Our target is a helix-turn-helix domain-containing protein from Myroides. The site lies mainly along its C-terminal helices, where leucines, isoleucine and valine sit among charged side chains.

Target sequence: MNERLKQYMALNNVSRKQMAEVIGMSYNSFNRVLVEDRSLSAEYIEKILLYYTDLDARWLLTGVESDVNNTRLVELLDDAEVLEKLSDMIVNKLQK

We start from this 85-residue helical minibinder: PTILEAAKELRRVAENSDSFDEYKAALTQFSDVFKRSSVKDEDELKRIFDNLLAGFKIIKSKLKATGNRDGLIFLMNIILSMAAS

Co-folded model of the target and the binder:
């Protein structure tokens, strides 16, 4: 689940700070959830899904492929800036 | 191989192959090396970026030209897996 949440956030330009604000969690607590791969409670998952209405709940929770999600991914590849942004994010991860 | 060598190989495969199986192998190889790599040299980071972006653009263009929707989905998923890591 948390890997797919990080993928959604990367694609949609949602910072960890923004997500923490949406769900009413401190930045430090939310960052630990993602870094340490901790479970989010159903209350927080509900807040995520109510705010981000384009996030496929079944895909998020199970990883099962979604035609709606896959159509969005293919459409985003037509945006020349998307590949550049994602490539920059990948390269920045190398700077550990 | 180094992450720069993996990026160059991805670009070479993108430029010289029409096989989705070869794109998939090169993308997976880059992803595997990426997980084990750290780079601080700014010039090396620039070279990795240029090759990676070129490879992604060419593979996307060729997959679109052949109508390979499953290939495009695979491409985006592996890119996002690395970008969000």
């Amino acid at each position: 689940m948390n890997e797919r949440l990080k993928q959604y956030m990367a694609l949609n330009n949602v910072s960890r700070k923004q997500m923490a604000e949406v769900i009413g969690m401190s930045y430090n607590s939310f960052n630990r959830v993602l870094v340490e791969d901790r479970s989010l409670s159903a209350e927080y998952i509900e807040k995520i899904l109510l705010y981000y209405t384009d996030l496929d709940a079944r895909w998020l929770l199970t990883g099962v492929e979604s035609d709606v999600n896959n159509t969005r991914l293919v459409e985003l590849l037509d945006d020349a800036e998307v590949l550049e942004k994602l490539s920059d994010m990948i390269v920045n991860k190398l700077q550990k | 191989p180094t992450i720069l060598e993996a990026a160059k190989e991805l670009r070479r495969v993108a430029e010289n192959s029409d096989s989705f199986d070869e794109y998939k192998a090169a993308l997976t190889q880059f992803s595997d090396v990426f997980k084990r790599s750290s780079v601080k040299d700014e010039d090396e980071l620039k070279r990795i970026f240029d090759n990676l972006l070129a490879g992604f653009k060419i593979i996307k263009s060729k997959l679109k030209a052949t109508g390979n929707r499953d290939g495009l989905i695979f491409l985006m998923n592996i890119i996002l897996s690395m970008a969000a890591s």

Every structure and binding effect here is computed, not measured. Each round makes swaps in the binder, working from the best design so far, which we call the template.

## Round 1

We swap F to L at position 56, A to G at 83 and A to V at 84. F56 touches target L83 and I90, A83 grazes the target's last helix, and A84 meets target K6 and Q7. Under these swaps, predicted binding is essentially unaffected. Leucine loses I90, glycine stays peripheral and valine keeps alanine's partners. The starting design remains the template.

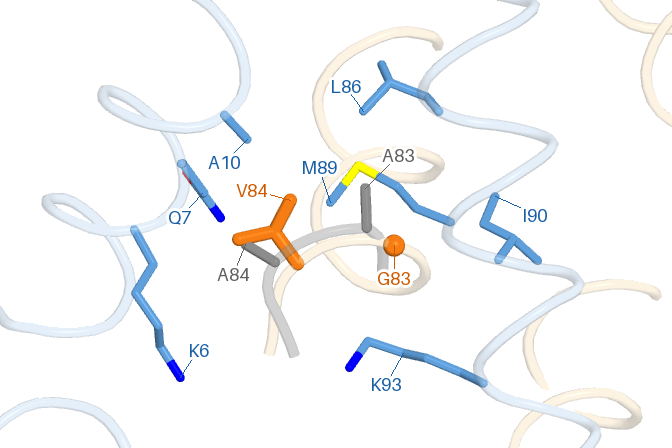
A to V at 84 and A to G at 83 near target K6, Q7 and M89, with old side chains gray, new ones orange and target residues blue. Dashes in these pictures mark polar contacts in a single prediction; only those that persist from model to model count as bonds in the text.

## Round 2

Next come V to S at position 39, R to L at 69 and M to F at 82. V39 bonds backbone to backbone with target L94, R69 hydrogen-bonds to target T71, and M82 touches target I90. We examine predicted binding and find parity with the template. L69 has no steady partner, but F82 still covers I90, and serine keeps the backbone bond, which needs no particular side chain.

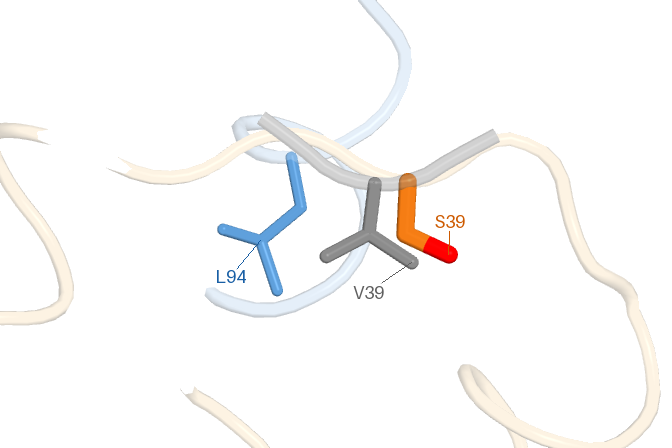
V to S at 39 beside target L94.

## Round 3

Now R to Y at position 69 alone replaces the arginine bonded to target T71. Here's the deal: it is predicted to bind about the same. Tyrosine also bonds to T71 and leans on target N70 and V74, apparently an even trade.

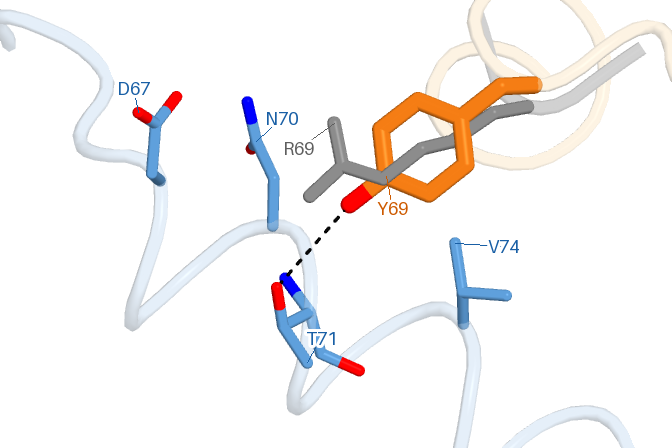
R to Y at 69 with target N70, T71 and V74.

## Round 4

I to T at position 48 changes a helix 3 residue resting against target L94. This binder matches the template in predicted binding. The smaller, polar threonine only brushes L94, but binder V39 now leans on that leucine, perhaps compensating.

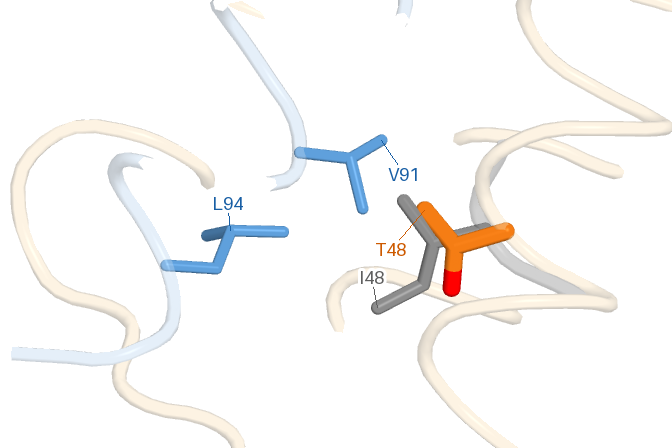
I to T at 48 near target V91 and L94.

## Round 5

L to Y at position 45 replaces a leucine touching target V91, L94 and Q95. Computed against the template, the outcome is flat. Tyrosine keeps V91 and Q95, and binder V39 again picks up L94.

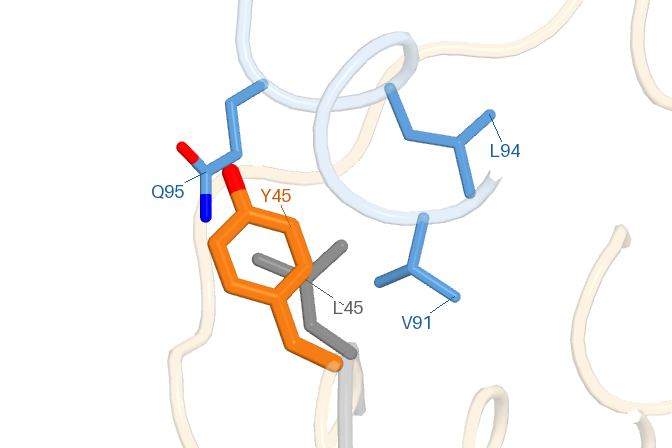
L to Y at 45 with target V91, L94 and Q95.

## Round 6

We swap F to L at position 34, S to G at 38 and F to M at 49. F34 touches target I90, K93 and L94, S38 bonds to L94's backbone, and F49 lies over target S87, D88 and V91. As a result, predicted affinity is neither gained nor lost. Glycine drops the bond and leucine loses K93, but the hydrophobic partners stay covered, which may be enough.

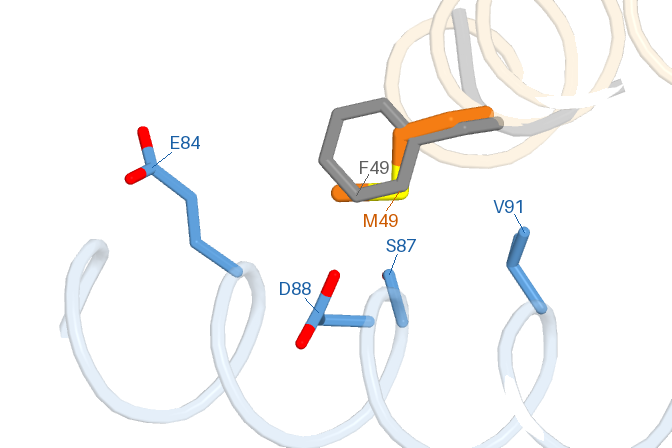
F to M at 49 with target S87, D88 and V91.

## Round 7

The swaps are I to A at position 48, I to L at 79 and A to F at 83. I48 touches target L94, I79 touches target L86, and A83 skims target L86, M89, I90 and K93. Under these swaps, predicted binding is far worse, and no reliable complex emerges. A ring replacing a methyl could crowd the target's helix, but we cannot separate the swaps.

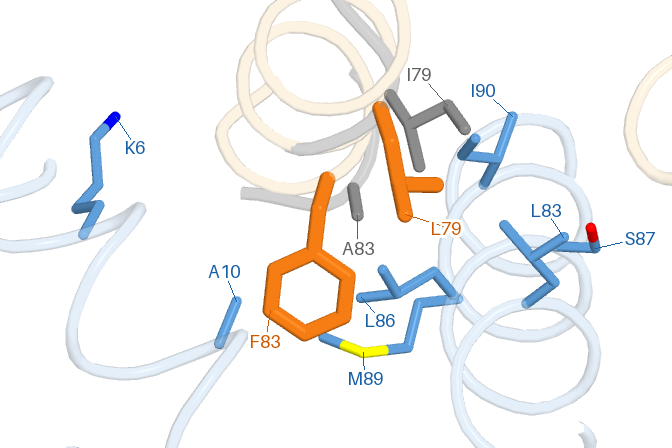
A to F at 83 and I to L at 79, overlaid on the template's pose near target L86, M89 and I90.

## Round 8

L to V at position 80 shortens a helix 4 residue touching target Q7, L11 and L86. We examine predicted binding and find a gain over the template. Valine keeps only Q7, so the contacts don't explain it; perhaps a shorter side chain seats more easily. This becomes the template.

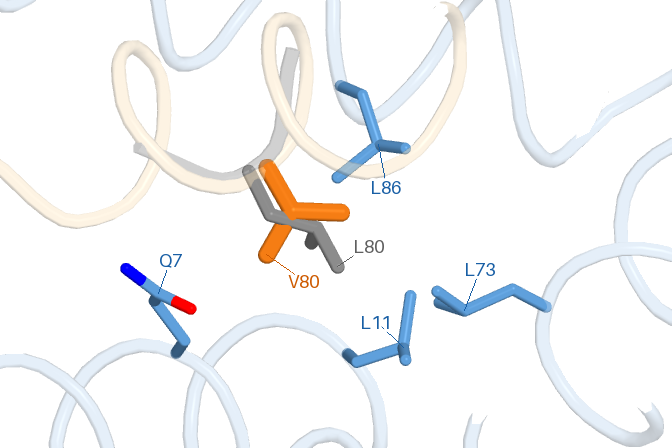
L to V at 80 with target Q7, L11 and L86.

## Round 9

We swap I to W at position 3, I to Y at 73 and M to I at 82. The old residues touch target L94, N70 and I90, respectively. This variant is predicted to bind far worse, with no dependable placement on the target. The large rings might disrupt the fit or the fold, though no swap is isolated.

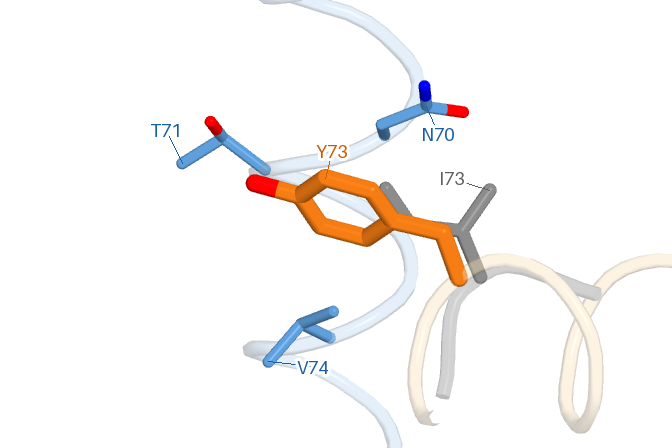
I to Y at 73 near target N70, T71 and V74.

## Round 10

Here we have K to S at position 40, M to Q at 76 and V to A at 80. K40 grazes target K96, M76 nestles among target L73, L76, L77 and L86, and V80 touches target Q7. This binder underperforms the template in predicted binding. S40 has no steady partner, A80 touches Q7 and target L11, and Q76 keeps only L73 and L77. A polar amide among leucines is one plausible cost.

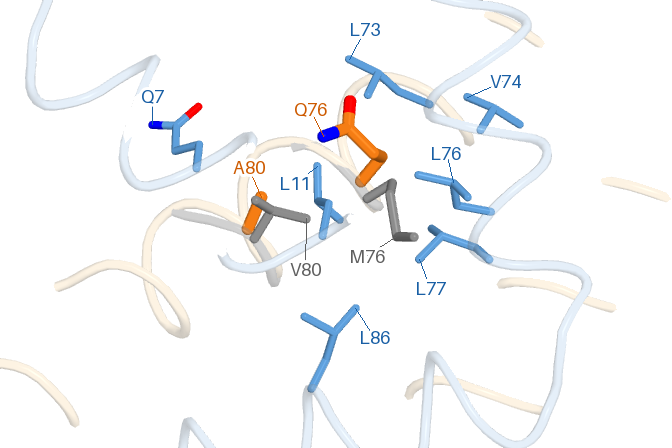
M to Q at 76 and V to A at 80 with target Q7, L73, L77 and L86.

## Round 11

Next are S to V at position 38, L to F at 45 and F to Y at 56. S38 bonds to the backbone of target L94 and K96, L45 touches target V91, L94 and Q95, and F56 covers target L83 and I90. The computed outcome is strongly negative, leaving no trustworthy pose. Position 45 tolerated a ring earlier, so suspicion leans toward a branched loop residue or a buried hydroxyl, without settling on either.

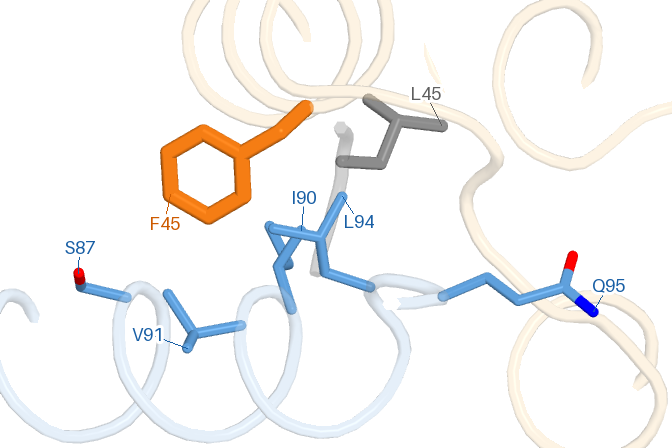
L to F at 45 near target V91, L94 and Q95.

## Round 12

We swap L to I at position 45, L to K at 53 and M to I at 76. L45 touches target V91, L94 and Q95, L53 touches target L83, E84 and S87, and M76 sits in the target's leucine cluster. As a result, predicted affinity is lost. I45 releases L94, K53 trades L83 and S87 for a salt bridge to E84, and I76 loses target L76 and L86. Thinner hydrophobic coverage may be responsible.

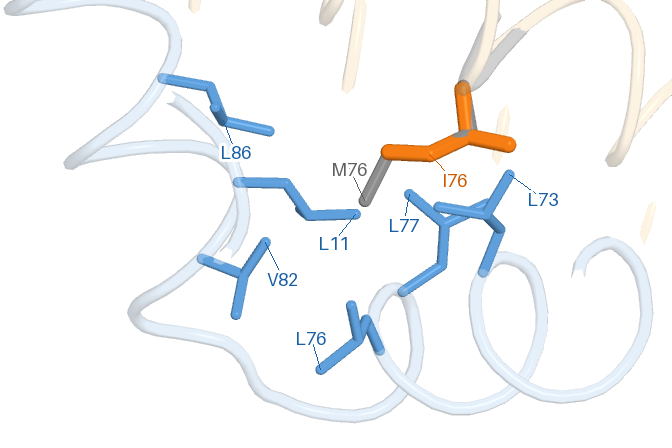
M to I at 76 among target L73, L76, L77 and L86.

## Round 13

Now come K to R at position 57, K to R at 60 and L to Q at 72. K57 brushes target L83, K60 lies against target L77 and L83, and L72 touches target V74 and L77. Under these swaps, predicted binding is better. R57 forms a salt bridge with target E84, R60 keeps lysine's partners while bonding to L77's backbone, and Q72 retains L77. Arginine's reach and hydrogen-bond donors plausibly help, though credit belongs to the group. This becomes the template.

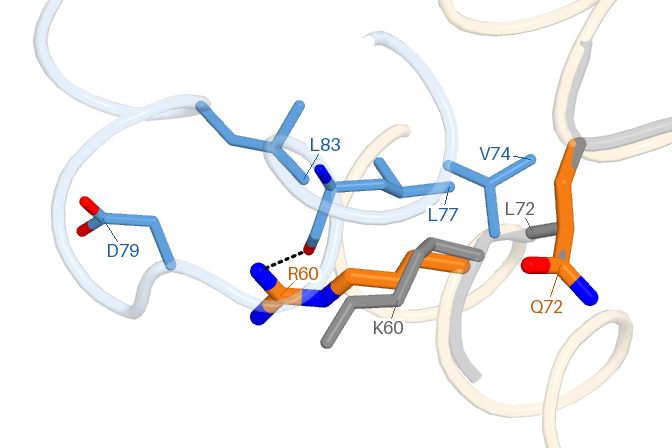
K to R at 60 and L to Q at 72 with target V74, L77 and L83.

## Round 14

F to Y at position 49 adds a hydroxyl to the ring over target S87, D88 and V91. We examine predicted binding and find parity. The partners are unchanged, suggesting this partly polar patch accepts either ring.

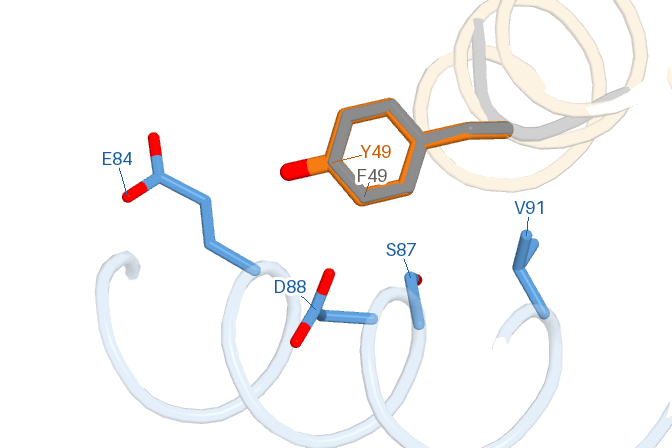
F to Y at 49 with target S87, D88 and V91.

## Round 15

N to K at position 77 replaces an asparagine that just reaches target L73. Here's the deal: predicted binding is about the same. Lysine rests on L73 and forms a salt bridge with target E65, but exposed ion pairs often add little.

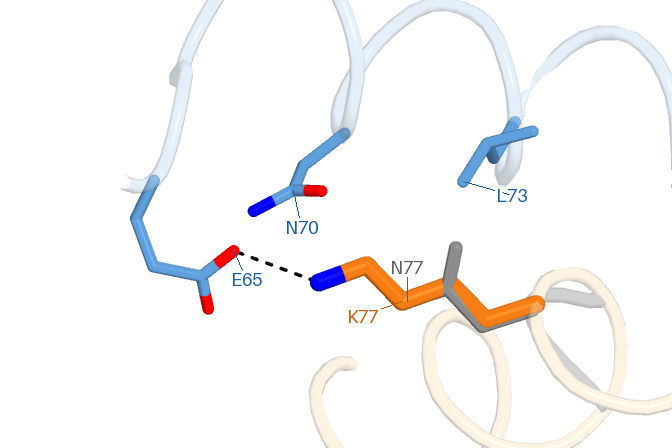
N to K at 77 with target E65 and L73.

## Round 16

R to M at position 69 removes an arginine that now pairs with target D67 and bonds to target T71. This binder underperforms the template in predicted binding. Methionine touches only target V74, which binder I73 releases. Leucine was tolerated here alongside other swaps, but that template lacked the D67 salt bridge, which may explain the difference.

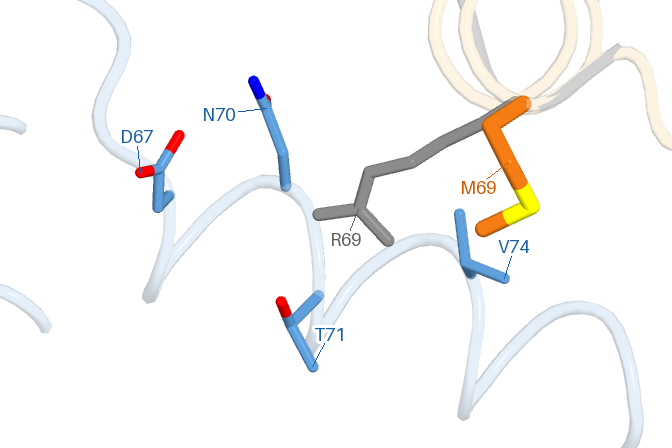
R to M at 69 with target D67, T71 and V74.

## What this target wants

The best design comes from round 13, carrying V80, R57, R60 and Q72, and is predicted to bind better than the start.

Final sequence: PTILEAAKELRRVAENSDSFDEYKAALTQFSDVFKRSSVKDEDELKRIFDNLLAGFRIIRSKLKATGNRDGQIFLMNIIVSMAAS

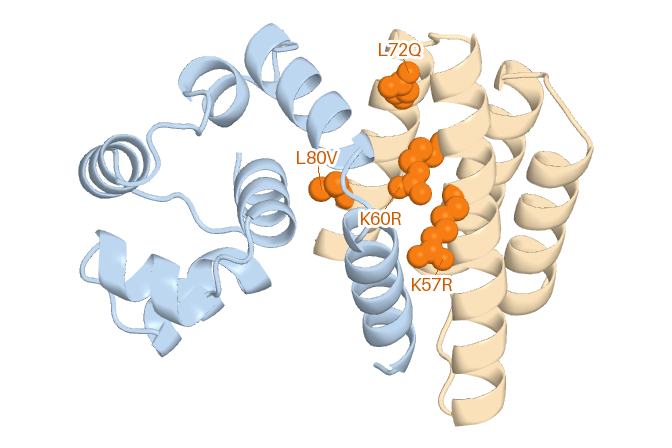
The final complex, with the target pale blue, the binder pale orange and side chains changed from the start as orange spheres.

The predictions favor hydrophobic coverage of the target's C-terminal helices. Binder F34, L45, I48, F49, L52, L53 and F56 cover the stretch from target L83 to L94, with some latitude at 45, 48 and 49. Binder M76 and I79 meet the leucine cluster, and compact valine is favored over leucine at 80.

Around that core, the predictions favor long, basic side chains: binder R57 toward target E84, R60 toward the backbone of target L77, K64 toward target D78, and R69 toward target D67.

They argue against methionine at 69 in this design. More tentatively, since these swaps came in groups, they discourage replacing M76 or L53, adding large rings at 3, 73 or 83, and using valine at 38 or tyrosine at 56. Extra contacts alone do not guarantee better predicted binding.